Recognition of a Sphingobacteriales DUF4377 protein by a helical minibinder

The starting design was an 89-residue minibinder that laid its second and third helices against a DUF4377 domain-containing protein from a Sphingobacteriales bacterium. Every structure and outcome described here was computed, and none was measured.

Target sequence: MRKYLLGAALLSVLAISCSKTKSMESATVIDTGDVAQGGCGYVLRLTDGGKDLRPTYLPSAFQHNGYKVKIKYSTAGEQFVCQTYPTNSVFELIELADIRRDFE

Starting binder sequence: DDVEEIRKIINEIIRLFREFQREARESGDQEALVDVADFAEEFLELAQEARRSKNPKRLRFLLKILQQMKAELEALMERFLRKRRRDDG

Predicted structure:
């Protein structure tokens, strides 16, 4: 009877992905003005850190300056370049996964 | 089906909204009337966008937002009714 059970060494590449992106981030909707008038459209200013994010799609219901919102988003590292004076403005481009009004 | 779910949630919101609007008007509560107007503006814009969208990812995203709007409407109504009980008593 054979008694060695050293099976094929299975490389178990641990794919333990840490997925703690569940919490939403607080932000304020900022109307920077129409692009045709020298603005950059709507951006989302994160409460923590103050960074301005440019969404690829913002539903019109949230296109109101000063709205407090909570968001989930992803980024591919792309930038939105807006032709402003005297130098261009650059924003991180994001794709919204969720957005809610924050009535506080 | 996301389209069917969107139709259902919009109809549910309309039913609740009509109740809230009626009660806000009967009470004369100016704060509630402002809440009714603000909700109506946002809801109509969102509902219109959802009806014209053909993009499945956008429809799924809009459905999630509409479900949140229903919960927010219910919260507004609950706060309003709680306020009325306190003022009436």
């Amino acid at each position: 009877m054979r008694k060695y059970l050293l099976g094929a060494a299975l490389l178990s590449v641990l794919a333990i992905s840490c997925s703690k992106t569940k919490s939403m981030e607080s932000a304020t909707v900022i109307d920077t003005g129409d692009v045709a008038q020298g603005g950059c459209g709507y951006v989302l200013r994160l409460t923590d850190g103050g960074k301005d994010l440019r969404p690829t799609y913002l539903p019109s219901a949230f296109q109101h300056n000063g709205y407090k919102v909570k968001i989930k988003y992803s980024t591919a590292g792309e930038q939105f370049v807006c032709q402003t004076y005297p130098t261009n403005s650059v924003f991180e481009l994001i794709e919204l996964a969720d957005i809610r009004r924050d009535f506080e | 089906d996301d389209v069917e779910e969107i139709r259902k949630i919009i109809n549910e919101i309309i039913r609740l909204f009509r109740e809230f609007q009626r009660e806000a008007r009967e009470s004369g509560d100016q704060e509630a009337l402002v809440d009714v107007a603000d909700f109506a503006e946002e809801f109509l814009e969102l509902a219109q966008e959802a009806r014209r969208s053909k993009n499945p990812k956008r429809l799924r995203f809009l459905l999630k937002i509409l479900q949140q709007m229903k919960a927010e409407l219910e919260a507004l109504m609950e706060r309003f009714l709680r306020k009325r009980r306190r003022d009436d008593g």

The binder covered a target loop, Tyr57 to Phe62, and a neighboring strand beginning at Glu95. From helix 2, Glu45 and Leu46 rested on the target's Ala61, while Glu49 hydrogen-bonded to its Tyr57 and Ser60. From helix 3, Arg58 and Leu62 met the loop, Phe61 spanned loop and strand, Lys57 formed a salt bridge with the target's Glu95, and Gln68 hydrogen-bonded to its Arg100. Each round mutated the running best, initially this design, and was compared with it.

The first round made F61E, replacing a ring that touched the target's Tyr57, Pro59 and Leu96 through Ile99. The variant underperformed badly in silico and could not be placed reliably on the target. Glutamate probably brought a poorly solvated charge into a largely nonpolar patch.

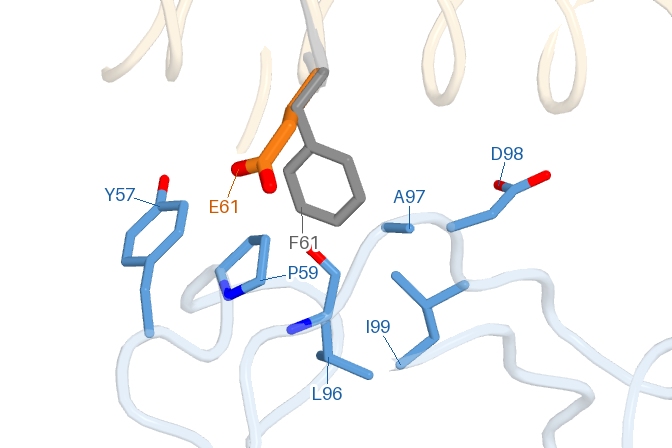
F61E laid onto the earlier pose near target Tyr57, Pro59 and Leu96 to Ile99, with the old side chain gray, the new one orange and target residues blue. Dashes in these pictures mark polar contacts in a single prediction; some don't hold up in repeat predictions, and the text doesn't count them.

Round two combined R58E + F61Y + K64N + E72F. Arg58 had leaned on the target's Tyr57, Phe61 had bridged loop and strand, Lys64 had grazed the target's Ala97 and Asp98, and Glu72 had no lasting partner. The set underperformed by a wide margin, with no dependable binding mode, and no single mutation could be blamed.

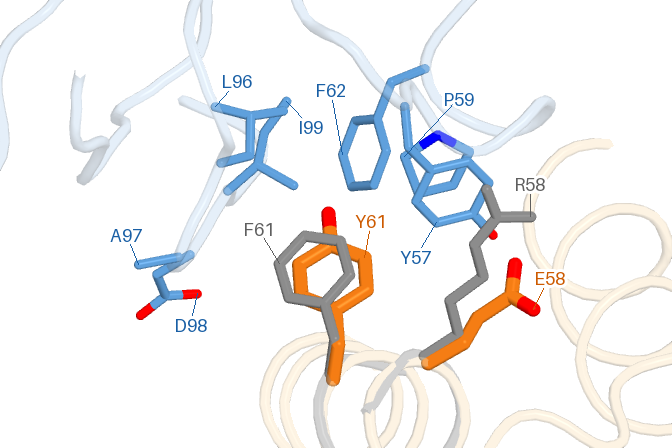
F61Y + R58E laid onto the earlier pose, near target Tyr57, Pro59 and Leu96 to Ile99.

Next, E45K reversed the charge of a residue lying against the target's Ala61. It underperformed, and its placement became uncertain. A long, positive side chain may have been a poor match for this part of the loop.

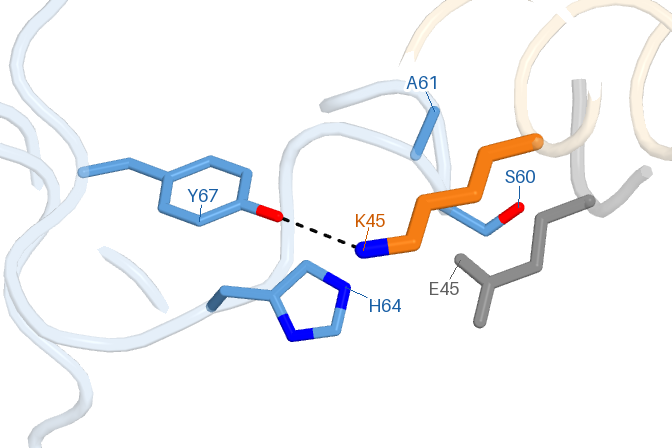
E45K beside target Ser60, Ala61, His64 and Tyr67.

In round four, L46E + R58Y + L62K + Q68R altered residues that met the target's Ala61, Tyr57, Pro59 and Arg100, respectively. This variant greatly underperformed and found no convincing orientation. Charging two nonpolar contacts and setting arginine opposite arginine were both plausible costs.

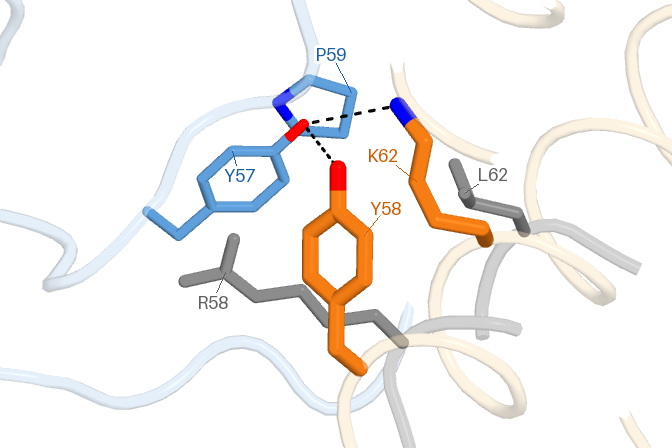
R58Y + L62K near target Tyr57 and Pro59.

R58F then changed only the arginine lying against the target's Tyr57. The result was severe underperformance in silico, without a trustworthy complex. Although two aromatic rings can stack, this position seemed to need a flexible chain, a positive charge or both.

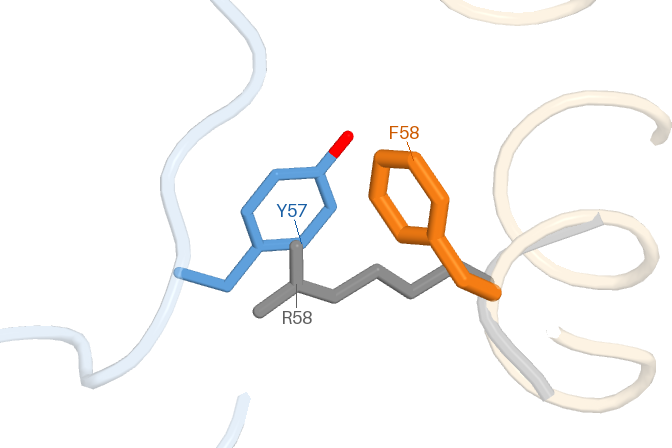
R58F laid onto the earlier pose, beside target Tyr57.

Round six made F61V, at the ring between the target's loop and strand. It too underperformed heavily, leaving the binding mode unresolved. Nonpolar character alone was evidently insufficient, perhaps because valine was too short to reach both surfaces.

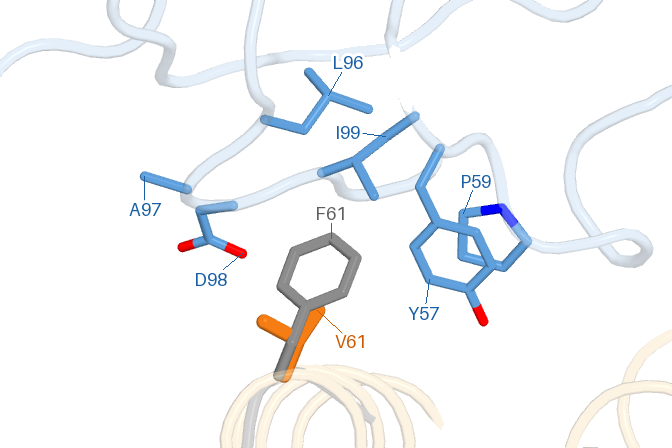
F61V laid onto the earlier pose, near target Tyr57, Pro59 and Leu96 to Ile99.

Round seven paired E42I + A71E. Glu42 had only brushed the target's Ala61 and Arg101, and Ala71 had made no consistent contact. The pair outperformed the starting design in silico and became the running best. Ile42 settled against the target's Arg101, while Glu71 stayed free. The binder's Asp38 also reached the target's Phe103, Glu41 hydrogen-bonded to its Tyr67, and Ile65 met its Asp98. Isoleucine may have suited the aliphatic stem of the arginine, although neither mutation was tested alone.

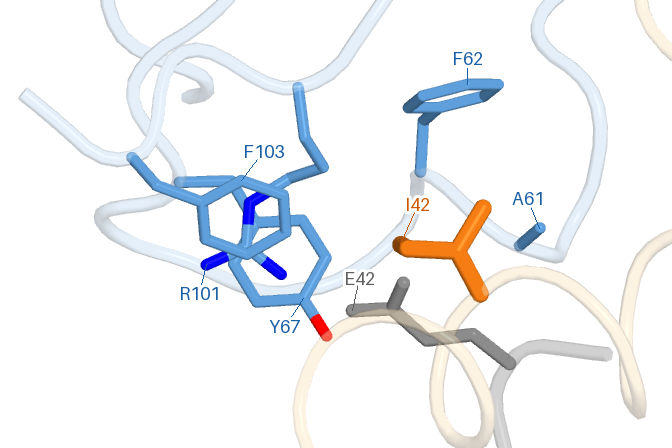
E42I among target Ala61, Phe62, Tyr67, Arg101 and Phe103.

I65M followed, at a residue touching the target's Asp98 and Ile99. It underperformed the running best and was dropped. Methionine retained Ile99 and exchanged Asp98 for the target's Phe62, but its longer, more flexible chain may have fitted the space less well.

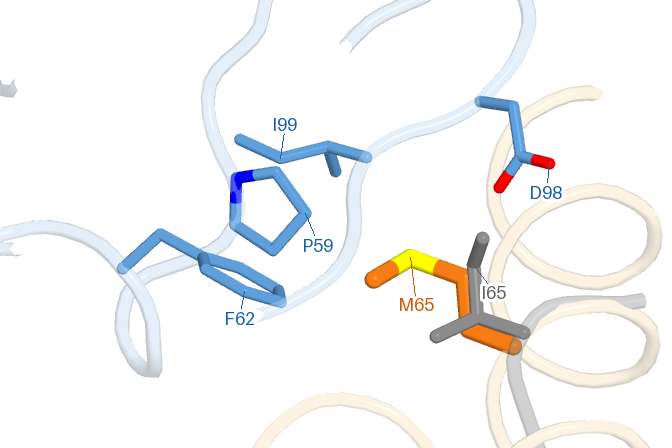
I65M near target Pro59, Phe62, Asp98 and Ile99.

Round nine brought D35I + D38E + E45D + Q68S. Asp35 had no regular partner, and Asp38 touched the target's Phe103. Glu45 touched the target's Ala61 and hydrogen-bonded to its His64, while Gln68 now bonded to its Asp98. Together the mutations outperformed the running best, and all four were carried forward.

Asp45 hydrogen-bonded to the target's Ser60 while staying on Ala61, and Ser68 bonded to its Arg100. Glu38 remained on the target's Phe103, joined by the binder's Phe39, and Ile35 stayed clear. The binder lost Glu41's bond to Tyr67, Glu49's packing against Tyr57 and Phe61's contact with Asp98. Shorter polar residues at 45 and 68 may have let the helices sit closer, but the credit could not be divided.

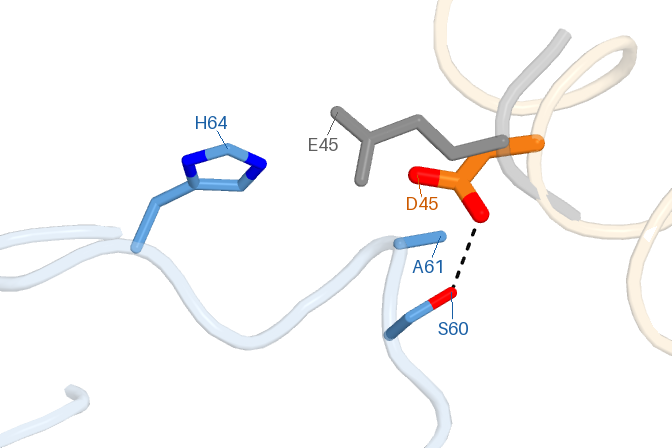
E45D beside target Ser60, Ala61 and His64.

The tenth round tried F39W + R58Y + F61M + E72W. Phe39 had touched the target's Phe103, Arg58 its Tyr57, and Phe61 its Tyr57, Pro59, Leu96 and Ala97, while Glu72 had skimmed its Arg100 and Arg101. The combination underperformed sharply and gave no credible arrangement. Losing the ring at 61 and adding one at 58 echoed earlier rounds, although the tryptophans could also have crowded the interface.

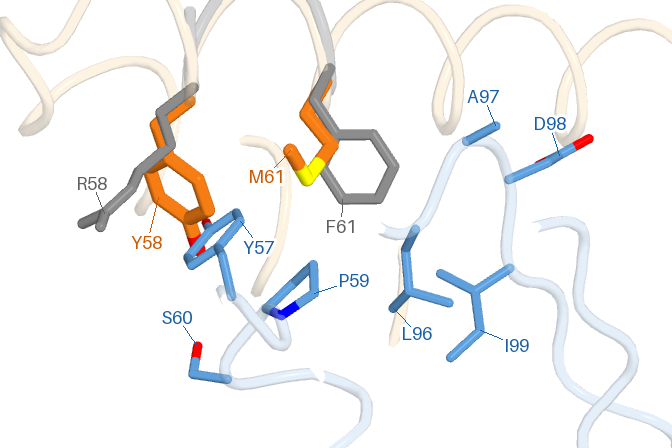
F61M + R58Y laid onto the earlier pose, near target Tyr57, Pro59, Leu96 and Ala97.

I65V removed one carbon from the residue against the target's Asp98 and Ile99. This variant outperformed the running best and replaced it. Valine touched the target's Phe62 and Ile99, and the binder's Phe61 regained Asp98. Methionine had reached the same partners and fared worse, so the gain probably came from the fit of a compact, branched side chain.

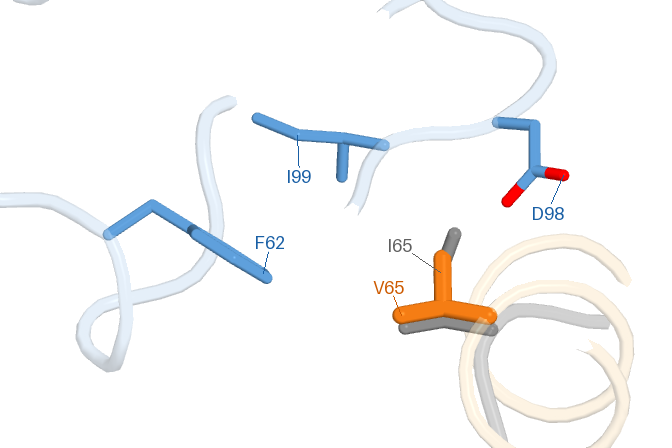
I65V near target Phe62, Asp98 and Ile99.

In round twelve, F39Y + F61Q changed the ring on the target's Phe103 and the ring spanning its loop and strand. The pair underperformed drastically, and the model could not settle on a complex. A polar amide at 61 was the likelier cause, given the earlier single mutations there, but Tyr39 was not tested separately.

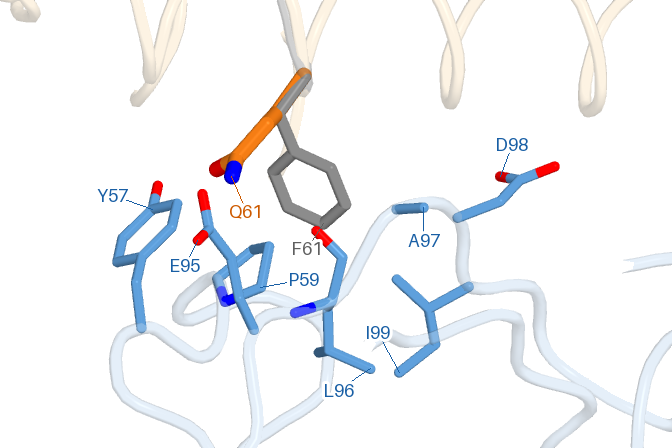
F61Q laid onto the earlier pose, near target Tyr57, Pro59 and Glu95 to Ile99.

S68T added a methyl group to a serine that by then hydrogen-bonded to the target's Asp98. It outperformed its parent in silico and became the running best. Threonine kept the bond and also nestled against the target's Asp98 and Arg100, apparently adding surface contact without sacrificing the hydroxyl.

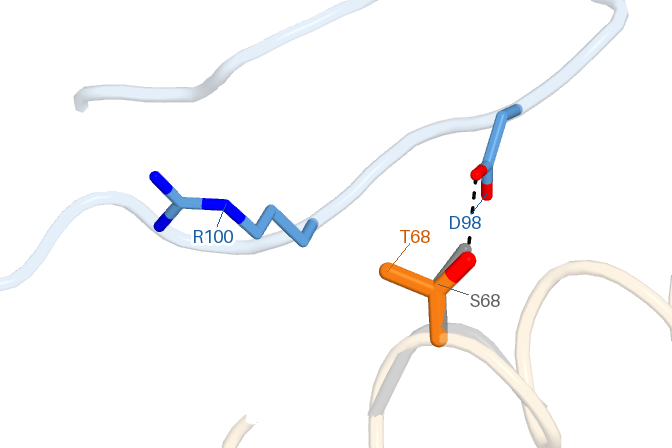
S68T beside target Asp98 and Arg100, with the old binder laid onto the new pose.

Round fourteen joined K64R + R79A, where Lys64 lay against the target's Asp98 and Arg79 had no steady partner. The variant roughly matched the running best and was not adopted. Arg64 added a salt bridge to Asp98, and Ala79 remained out of contact. Exposed ion pairs often yield little once desolvation is paid for, which may explain the tie.

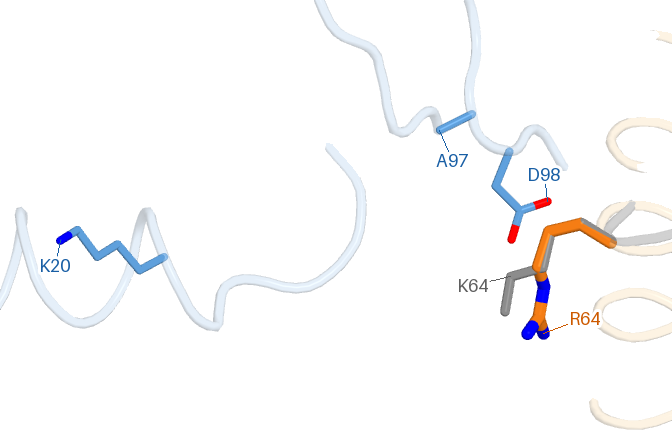
K64R near target Lys20, Ala97 and Asp98.

E72L next replaced a glutamate that had come to form a salt bridge with the target's Arg100. A large underperformance followed, with no well-defined placement. Leucine could not pair with the arginine, suggesting that this salt bridge helped hold helix 3 in position.

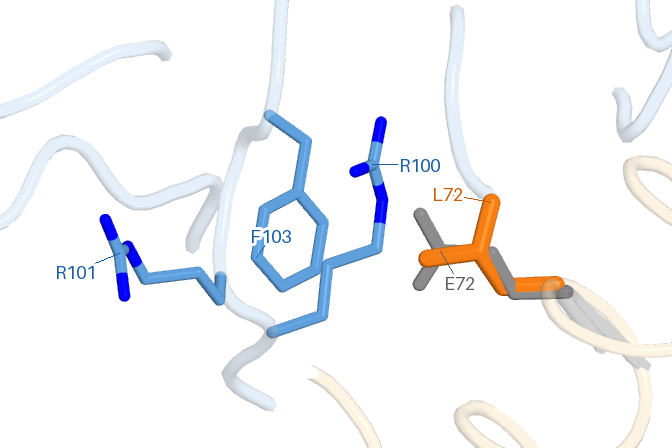
E72L laid onto the earlier pose, near target Arg100, Arg101 and Phe103.

Round sixteen made R58K, at the contact with the target's Tyr57. In silico it was about level with the running best, which stayed in place. Lysine lay against the same ring, so either long, positive side chain appeared to serve where phenylalanine had not.

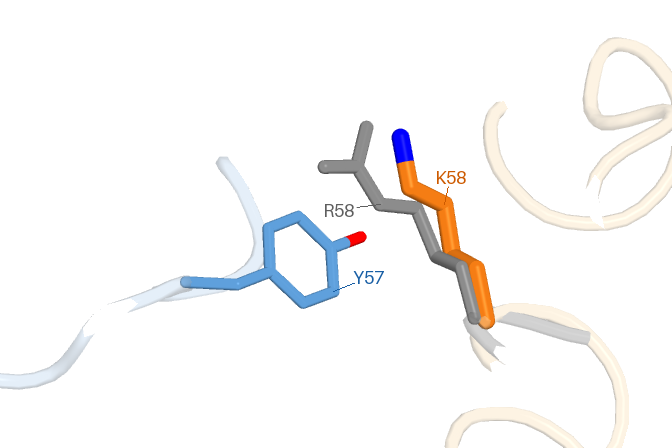
R58K beside target Tyr57.

Then came E38D + L46Q + F61N + L62A. Glu38 had touched the target's Phe103, Leu46 its Pro59, Ala61 and Phe62, Phe61 its loop and strand, and Leu62 its Pro59. The variant underperformed by far, and its position on the target was doubtful. Shrinking or making polar three nonpolar residues around the target's Pro59 probably dismantled the core of the interface.

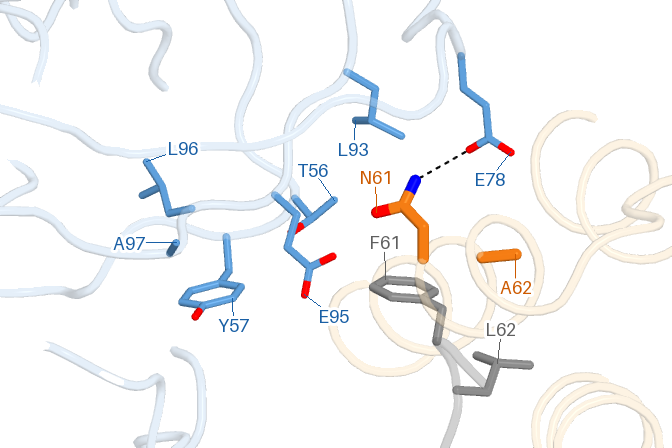
F61N + L62A with target residues including Tyr57, Glu95, Leu96 and Ala97.

E41G removed a side chain that no longer had a stable target partner. Performance was essentially unchanged, and the mutation was not kept. Glycine made no contact either, consistent with a position outside the interface.

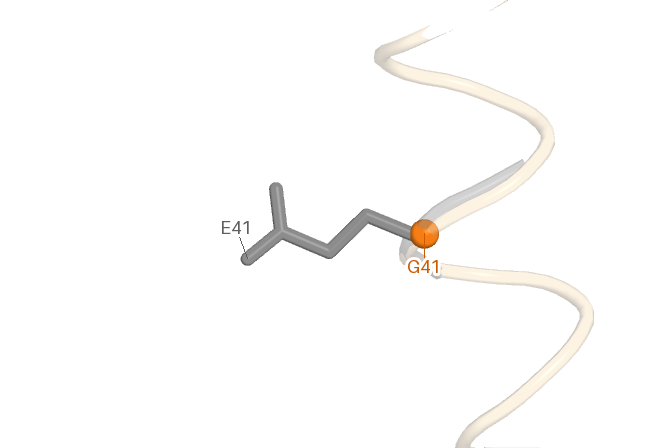
E41G, with no target residue close enough to be drawn.

The best design overall was therefore that of round thirteen, which carried D35I + D38E + E42I + E45D + I65V + Q68T + A71E. It far outperformed the starting design in silico, and its interface was predicted with confidence.

Final binder sequence: DDVEEIRKIINEIIRLFREFQREARESGDQEALVIVAEFAEIFLDLAQEARRSKNPKRLRFLLKVLQTMKEELEALMERFLRKRRRDDG

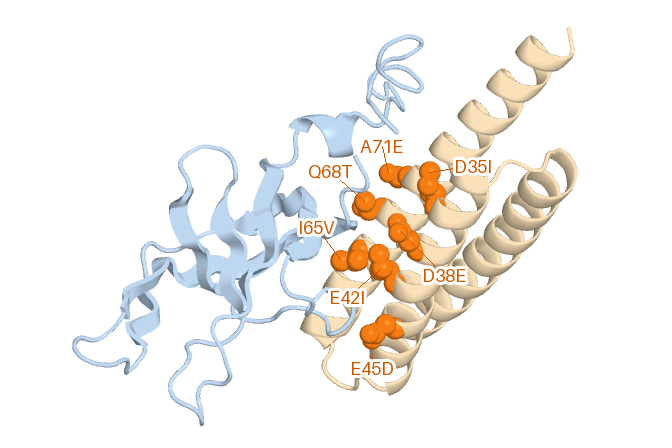
The final complex, with the target pale blue, the binder pale orange and side chains that differ from the start as orange spheres.

The predictions favored a nonpolar core around the target's Pro59, made from the binder's Leu46, Phe61 and Leu62. Every variant lacking phenylalanine at 61 fared far worse, with glutamate and valine each tested alone. A compact valine at 65 suited the target's Phe62 and Ile99. The binder's Glu38, Phe39 and Ile42 extended the interface to the target's Phe103, although their separate contributions were not established.

Around this core, the models favored arginine or lysine at 58 against the target's Tyr57, threonine at 68 by its Asp98 and Arg100, and glutamate at 72 to pair with that arginine. Acidic residues at 45 and 49 hydrogen-bonded to the target's Ser60, and Lys57 paired with its Glu95, though positions 49 and 57 were never varied. The choices to avoid, by these predictions, were a small or charged residue at 61, an aromatic ring at 58, lysine at 45, methionine at 65 and loss of the acid at 72.